# Mutations in a helical minibinder against a DUF2383 domain-containing protein

Target sequence: MSYPEYQADLQRIHESEVYGRAVFDTAARLTRHRGRKAKWLALKALEEQTLQRYLDYMAQTGQSVIEPTGWALKGRAEGAALAAMPWRLAMTLVRNATGPFQEKFLRLKEHAKEEERAFFAYVYAHEKALEAFAEKELARDPDSLKAVESLLAG

Starting binder sequence: DEDDREEARRLRDEMLEDLKVIFKSLREYFEERNDSGGSSDLSDSEREVLDMLEPAEDSFRSGDPDSGEDLLQAYENTLENIRKAFRRLRR

Predicted structure:
């Protein structure tokens, strides 16, 4: 059986992917440093992949898709702000921003029925990969995109 | 209409949470910089930016947007003020 917050947590996936795509697309467009731009584009690619998997999941389960009004606009505003920040501040912000999403997506994963497990585990891993990217950037680890690239390959 | 206003208010609450994350991240950034440089003191400019955070959040929270367009404009203005304050820190 679903739990009381299930529908809201499920919709938050859609909201987070539309938002995150807008954040990283805008940050990439406004970033001139080639290496940093490539990192924003990798994060954008992950958001696009997860959005498509969300849409596929909703179609497979026969659930209606509700457009998350306003979240793309919010993401563009925040992406522009990120591009104007020092890299370390931007990475601190990315790391800290994953927390609220992780909490909801872990709840989905923990309550997942057998047929839901792969998708909700993937959604949770997406947020963990964003956190890991930001943490490794702050640690100056040259393999910072490892978790993101692993999810894009699989 | 009433559904549009409710949605705008819900989105405002999410934007307010993001402002809290921005403020937390900025404080952490200043603390890291100052510790790494062997100085525990914030500059006058860093203190001024931190002192702007609560009033900026209060100004955004006290708004009552009639539409998503009004909300977005208020949010962009708030973020622009933060960006301007941050550019002063780069000097």
């Amino acid at each position: 059986m679903s739990y009381p917050e299930y529908q809201a947590d499920l919709q938050r996936i859609h909201e987070s992917e539309v938002y995150g795509r807008a954040v990283f697309d805008t940050a990439a467009r406004l970033t001139r440093h080639r290496g940093r731009k490539a990192k924003w584009l990798a994060l954008k690619a992950l958001e696009e992949q997860t959005l498509q998997r969300y849409l596929d999941y909703m179609a497979q389960t026969g659930q209606s898709v509700i457009e998350p009004t306003g979240w793309a606009l919010k993401g563009r505003a925040e992406g522009a702000a990120l591009a104007a920040m020092p890299w370390r501040l931007a990475m601190t912000l990315v790391r800290n921003a994953t927390g609220p999403f992780q909490e909801k997506f872990l709840r989905l994963k923990e309550h997942a029925k057998e047929e839901e497990r792969a998708f909700f585990a993937y959604v949770y891993a997406h947020e963990k990969a964003l956190e890991a990217f930001a943490e490794k950037e702050l640690a100056r680890d040259p393999d910072s995109l490892k978790a993101v690239e692993s999810l894009l390959a699989g | 209409d009433e559904d549009d206003r409710e949605e705008a208010r819900r989105l405002r609450d999410e934007m307010l949470e993001d402002l809290k994350v921005i403020f937390k991240s900025l404080r952490e950034y200043f603390e890291e910089r100052n510790d790494s440089g062997g100085s525990s003191d914030l500059s006058d400019s860093e203190r001024e930016v931190l002192d702007m955070l609560e009033p900026a959040e209060d100004s955004f929270r006290s708004g009552d947007p009639d539409s998503g367009e009004d909300l977005l404009q208020a949010y962009e203005n708030t973020l622009e003020n933060i960006r301007k304050a941050f550019r002063r820190l780069r000097r």

The site is a largely helical surface of the DUF2383 domain-containing protein. At one end lie target Arg12, Trp71, Lys74 and Glu78, a mixture of charged and aromatic side chains. At the other, target Pro86, Leu89 and Leu93 form a nonpolar patch bordered by Arg88, Arg95 and Asn96. The 91-residue binder meets this surface with its first and third helices.

All structures and effects on binding described here come from computation, not measurement. Each trial mutates the template, meaning the best design so far, and only a variant that improves on it takes its place. Mutations always refer to the binder.

## Trial 1: Tyr29Phe

Tyr29Phe weakens predicted binding. Binder Tyr29, in the first helix, rests against target Pro86, Arg88 and Leu89. Phenylalanine keeps the nonpolar partners but loses Arg88. Nearby, binder Ser25 leaves target Thr92, and binder Glu28 loses its salt bridge to Arg95 and hydrogen bond to Asn96. The hydroxyl may help seat this stretch of helix at the polar border of the patch.

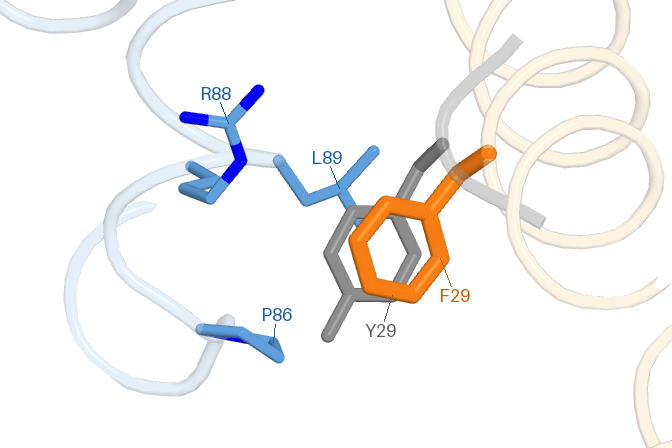
Tyr29Phe beside target Pro86, Arg88 and Leu89, with the old side chain in gray, the new one in orange and target residues in blue. These views use one predicted model apiece and draw its polar contacts as dashes; the description keeps to bonds found in a majority of the models.

## Trial 2: Tyr29Lys

With Tyr29Lys, predicted affinity decreases sharply. No reliable binding arrangement emerges, so the new contacts cannot be read. Lysine removes the ring that covers target Pro86 and Leu89 and would bring a positive charge near Arg88, both plausible penalties.

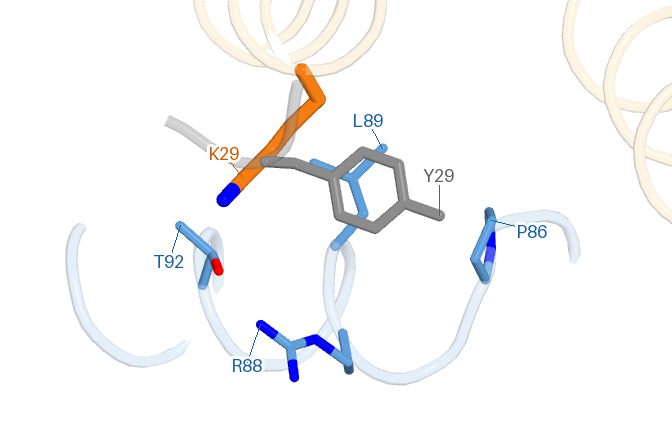
Tyr29Lys with target Pro86, Arg88, Leu89 and Thr92.

## Trial 3: Val21Ile

Val21Ile increases predicted affinity and is carried into the template. Both side chains lie against target Asn96 and Ala97 from the first helix. Isoleucine keeps valine's branched shape and adds one carbon, which may fill the space more closely. Binder Asp18 also gains a hydrogen bond to target Tyr19, so the benefit need not be entirely local.

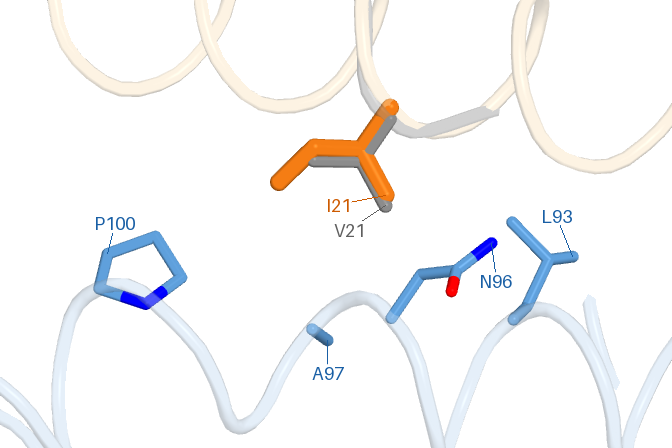
Val21Ile with target Leu93, Asn96, Ala97 and Pro100.

## Trial 4: Glu14Asp

Computed binding is essentially unchanged by Glu14Asp, and the template stands. The shorter acid stays against target Trp71 but trades a salt bridge with Arg12 for one with Lys74. Elsewhere, binder Glu7 gains contacts with target Pro68 and Trp71, while the hydrogen bond from binder Asp18 to target Tyr19 is among those lost. These gains and losses appear to balance.

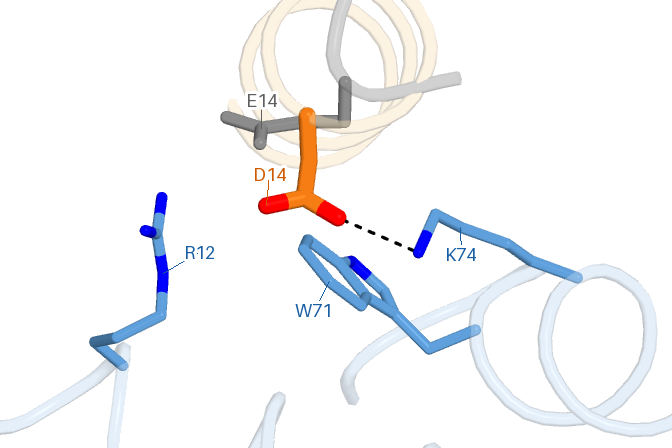
Glu14Asp with target Arg12, Trp71 and Lys74.

## Trial 5: Leu11Val

The predicted effect of Leu11Val is negative. Binder Leu11, early in the first helix, reaches target Gly70, Trp71 and Lys74, whereas the shorter valine only grazes Thr69. Binder Asp18 also loses its hydrogen bond to target Tyr19. In this template, leucine's reach seems to help keep the end of the helix against the target.

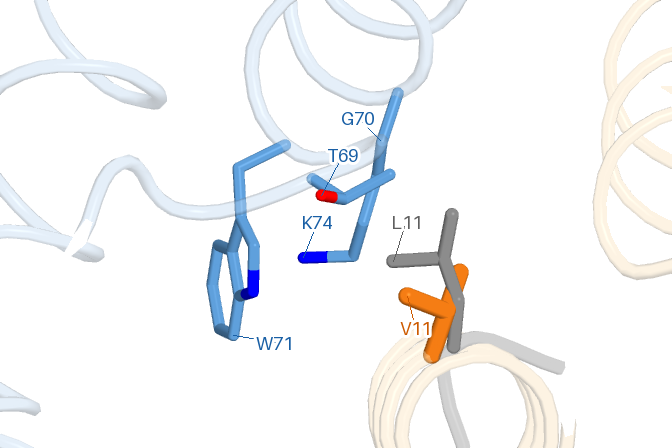
Leu11Val with target Thr69, Gly70, Trp71 and Lys74.

## Trial 6: Leu79Lys

Computed binding goes down with Leu79Lys. From the third helix, leucine packs against target Ala77 and Glu78. Lysine might be expected to pair with that glutamate, but it makes no lasting contact with the target. Binder Ile21 gains target Pro100, while binder Leu11 and Glu14 both lose Trp71, suggesting that the binder shifts without this nonpolar support.

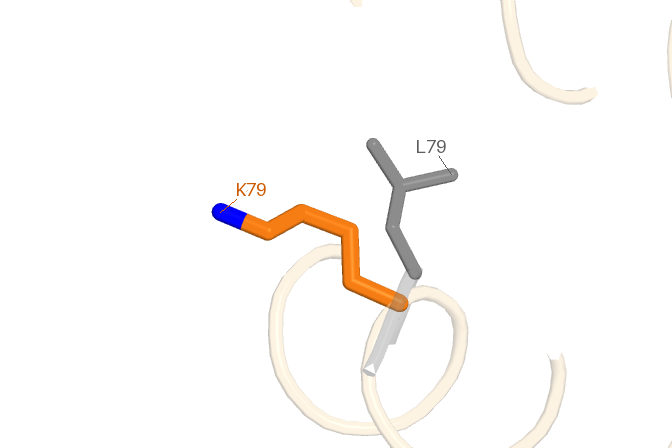
Leu79Lys, with the old binder laid onto the new pose and no target residue near enough to draw.

## Trial 7: Tyr29Lys

Tyr29Lys, now on the template containing Ile21, again makes predicted binding much weaker. The model cannot place the binder with confidence. The gain at position 21 evidently does not make up for replacing the ring against target Pro86, Arg88 and Leu89.

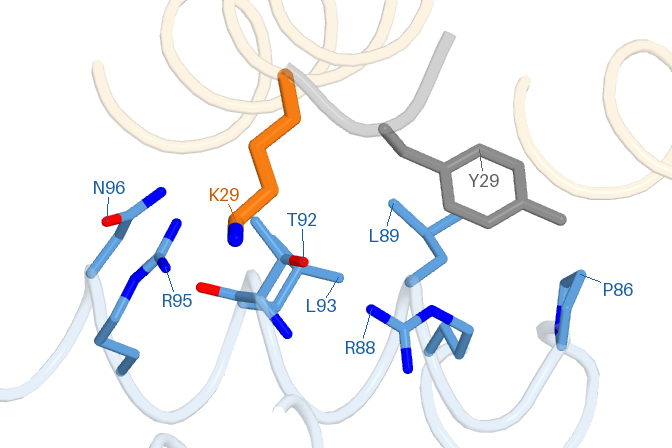
Tyr29Lys laid onto the earlier design's pose, with target residues including Pro86, Arg88 and Leu89.

## Trial 8: Tyr29Thr + Leu79Tyr

Together, Tyr29Thr + Leu79Tyr are predicted to destabilize the complex severely, and the binding geometry becomes uncertain. Threonine is probably too short to cover target Pro86 and Leu89, while tyrosine may crowd Ala77 and Glu78. The earlier results make position 29 a suspect, but this trial cannot separate the two mutations.

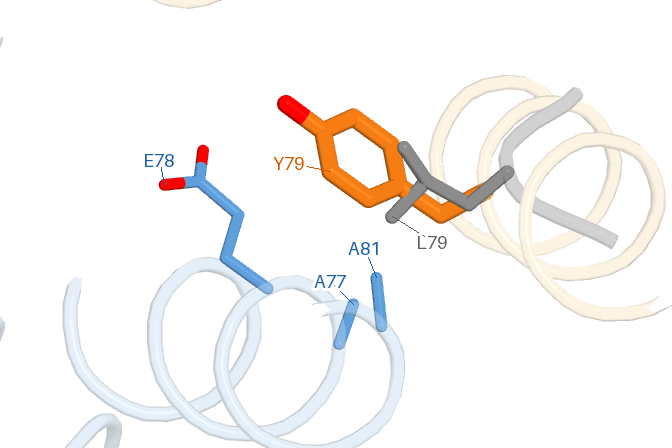
Leu79Tyr with target Ala77, Glu78 and Ala81.

## Trial 9: Tyr29Arg

Predicted affinity falls steeply with Tyr29Arg, leaving no dependable model of the complex. Arginine has a flat end group, but like lysine it is flexible and positive. It is probably a poor substitute for an aromatic ring on target Pro86 and Leu89, especially beside Arg88.

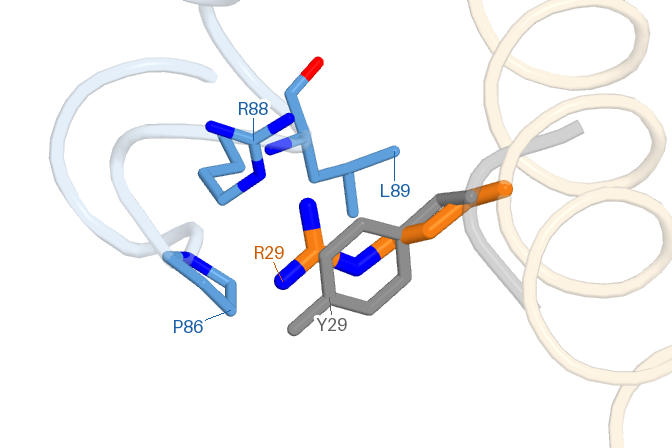
Tyr29Arg laid onto the earlier design's pose, with target Pro86, Arg88 and Leu89.

## Trial 10: Ile21Phe

Ile21Phe has a strongly negative predicted effect. The binder no longer settles into a well-defined position. The space against target Asn96 and Ala97 accepts valine and favors isoleucine, but a rigid aromatic ring probably exceeds it.

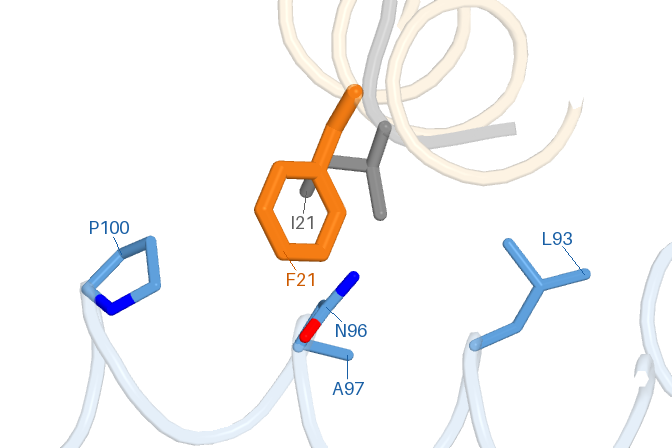
Ile21Phe with target Leu93, Asn96, Ala97 and Pro100.

## Trial 11: Ser25Leu + Phe86Trp

Computed binding drops markedly with Ser25Leu + Phe86Trp, and no trustworthy arrangement is found. In the template, binder Ser25 sits against target Thr92 and Leu93 and hydrogen-bonds to Asn96, while binder Phe86, in the third helix, covers target Pro86 and Leu89. Both replacements add bulk, and leucine also removes the hydroxyl. Either or both could be responsible.

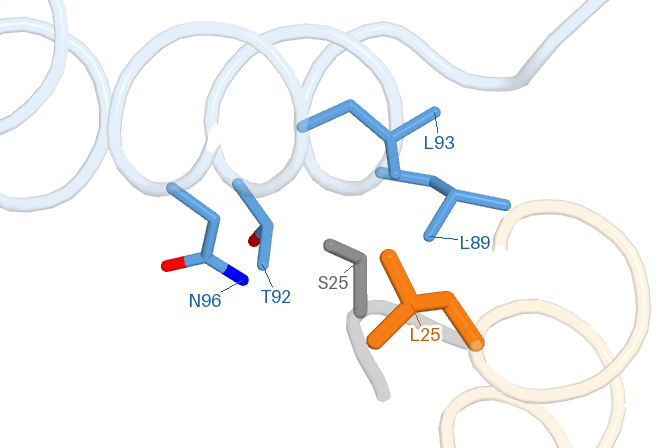
Ser25Leu with target Leu89, Thr92, Leu93 and Asn96.

## Trial 12: Gly37Arg

Predicted binding is stronger with Gly37Arg, which joins the template. Neither residue touches the target consistently, so contacts do not explain the gain. Position 37 lies late in the first helix, and arginine might help by favoring helical structure more than glycine does, or by offsetting the binder's negative charge.

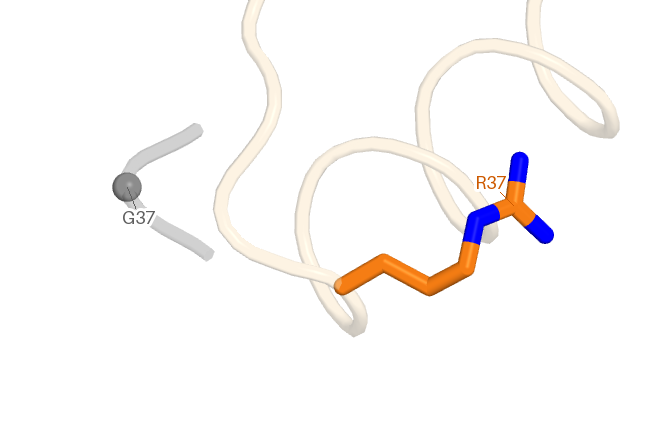
Gly37Arg, with the old binder laid onto the new pose and no target residue within drawing range.

## Trial 13: Lys24Tyr

Lys24Tyr leaves predicted affinity about the same and is not kept. Tyrosine lies more fully against target Asn96, which lysine only brushes. Binder Arg90 gains contact with target Pro86, but binder Ser25 loses Thr92. Extra packing at this edge brings no clear net benefit.

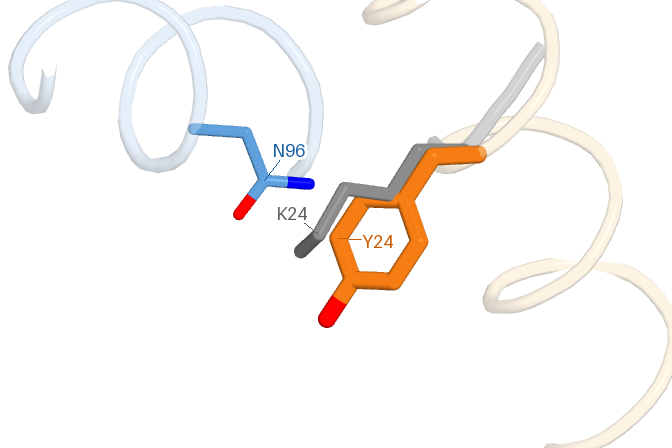
Lys24Tyr with target Asn96.

## Trial 14: Met15Val + Asp18Ser

The pair Met15Val + Asp18Ser is predicted to stabilize the complex, and both mutations enter the template. Binder Asp18 forms a salt bridge with target Lys74 and a hydrogen bond to Tyr19, but also sits close to the like charge of Glu78. Serine gives up those interactions and hydrogen-bonds to both Lys74 and Glu78. A neutral hydroxyl can donate and accept hydrogen bonds, which suits neighbors of opposite charge.

Valine at position 15 retains little of methionine's contact with target Lys74. Meanwhile, binder Glu17, Leu72 and Glu76 gain contacts with target Pro100, Lys74 and Ala77, respectively. Relief of charge repulsion is a plausible explanation, although neither mutation is tested alone.

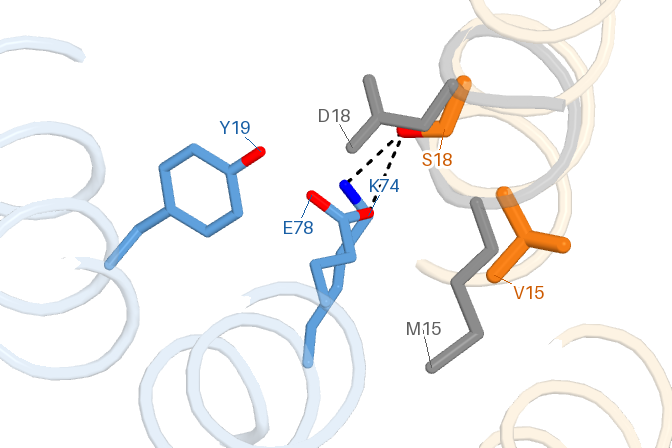
Met15Val + Asp18Ser with target Tyr19, Lys74 and Glu78.

## Trial 15: Asp3Arg

The predicted effect of Asp3Arg is neutral, so Asp3 stays. Neither side chain engages the target from this position at the start of the first helix. The result suggests that added positive charge is not helpful in itself.

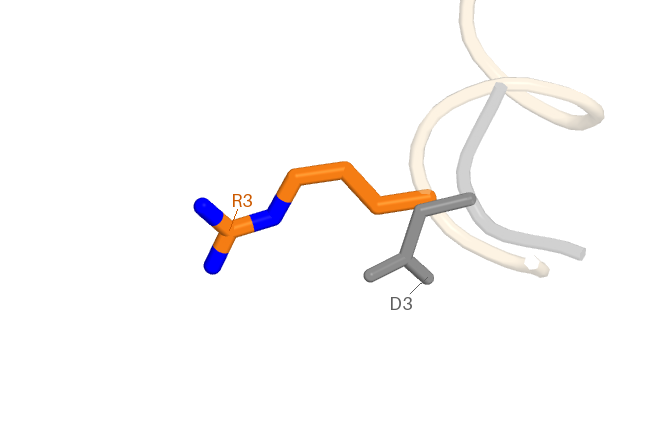
Asp3Arg, with no target residue close enough to show.

## Trial 16: Leu11Val + Glu14Gly

Computed binding holds roughly steady with Leu11Val + Glu14Gly, and neither is adopted. Glycine loses the salt bridge to target Arg12 and most contact with Trp71. Valine, however, now reaches both Gly70 and Trp71, whereas leucine in this template meets only Gly70. Binder Arg10 gains contacts with target Gln11 and the backbone of Ala8, and binder Val15 settles against Lys74. Since Leu11Val alone lowers predicted affinity on an earlier template, its effect appears to depend on its neighbors.

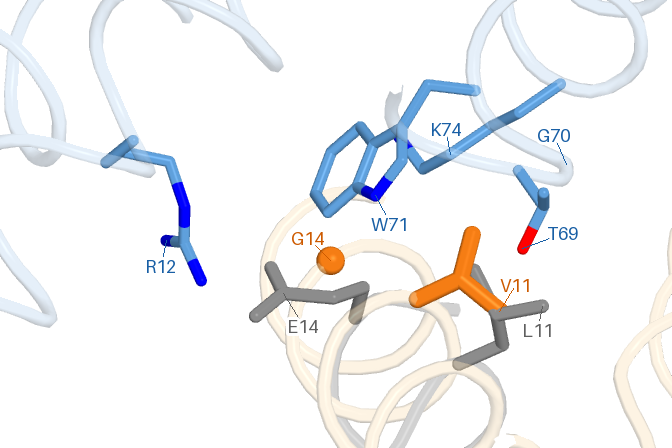
Leu11Val + Glu14Gly with target Arg12, Thr69, Gly70, Trp71 and Lys74.

## Trial 17: Leu72Val

Leu72Val makes little difference to predicted binding, and the template keeps leucine. In the third helix, valine retains target Leu73 and Lys74 but no longer reaches Gly70. Binder Val15 gains packing against target Lys74, while binder Phe86 loses Met85. A smaller nonpolar side chain seems sufficient here.

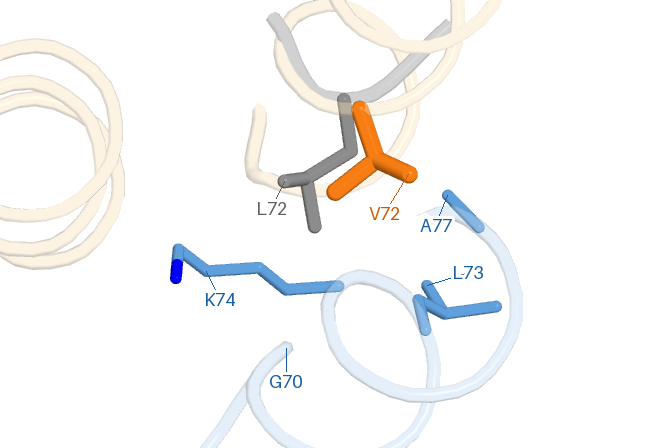
Leu72Val with target Gly70, Leu73, Lys74 and Ala77.

## Trial 18: Ser25Gln

With Ser25Gln, predicted binding is far weaker, and the placement of the binder is uncertain. Glutamine can form hydrogen bonds, but it probably cannot fit where serine lies against target Thr92, Leu93 and Asn96. This single mutation suggests a size limit that would also fit the result of Ser25Leu + Phe86Trp.

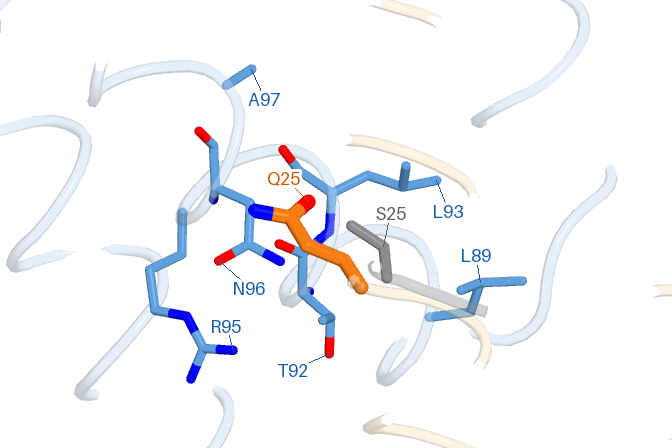
Ser25Gln laid onto the earlier design's pose, with target residues including Thr92, Leu93 and Asn96.

## The final design

The best design is the template from trial 14, carrying Met15Val + Asp18Ser + Val21Ile + Gly37Arg. Its predicted binding is much stronger than that of the starting binder, and its interface is modelled with confidence.

Final binder sequence: DEDDREEARRLRDEVLESLKIIFKSLREYFEERNDSRGSSDLSDSEREVLDMLEPAEDSFRSGDPDSGEDLLQAYENTLENIRKAFRRLRR

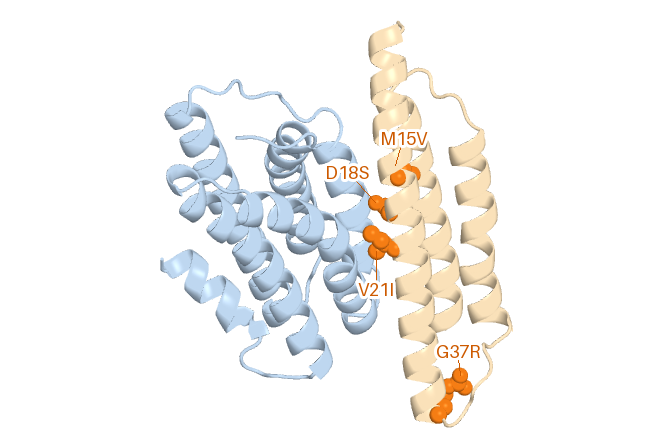
The final complex, with the target in pale blue, the binder in pale orange and side chains that differ from the start as orange spheres.

## What the target wants from a binder

The predictions favor a closely fitted first helix. Binder position 29 prefers tyrosine over target Pro86, Arg88 and Leu89. Position 25 suits a small polar serine against Thr92, Leu93 and Asn96, and position 21 prefers isoleucine against Asn96, Ala97 and Pro100. Binder Ile22 and Leu26 complete the nonpolar surface, while Glu28 and Glu32 pair with target Arg95 and Arg88, although these four residues are never varied.

Beside target Lys74 and Glu78, the favored design has a neutral serine at position 18, accompanied by Val15. The third helix supplies nonpolar packing through Leu79 and Phe86, and Tyr75 hydrogen-bonds to target Glu78. Positions 14, 24 and 72 tolerate the changes tried, position 11 depends on context, and Arg37 is favored without a lasting target contact.

The predictions argue against positive side chains at positions 29 and 79, loss of the Tyr29 hydroxyl, an aromatic ring at position 21 and added bulk at position 25.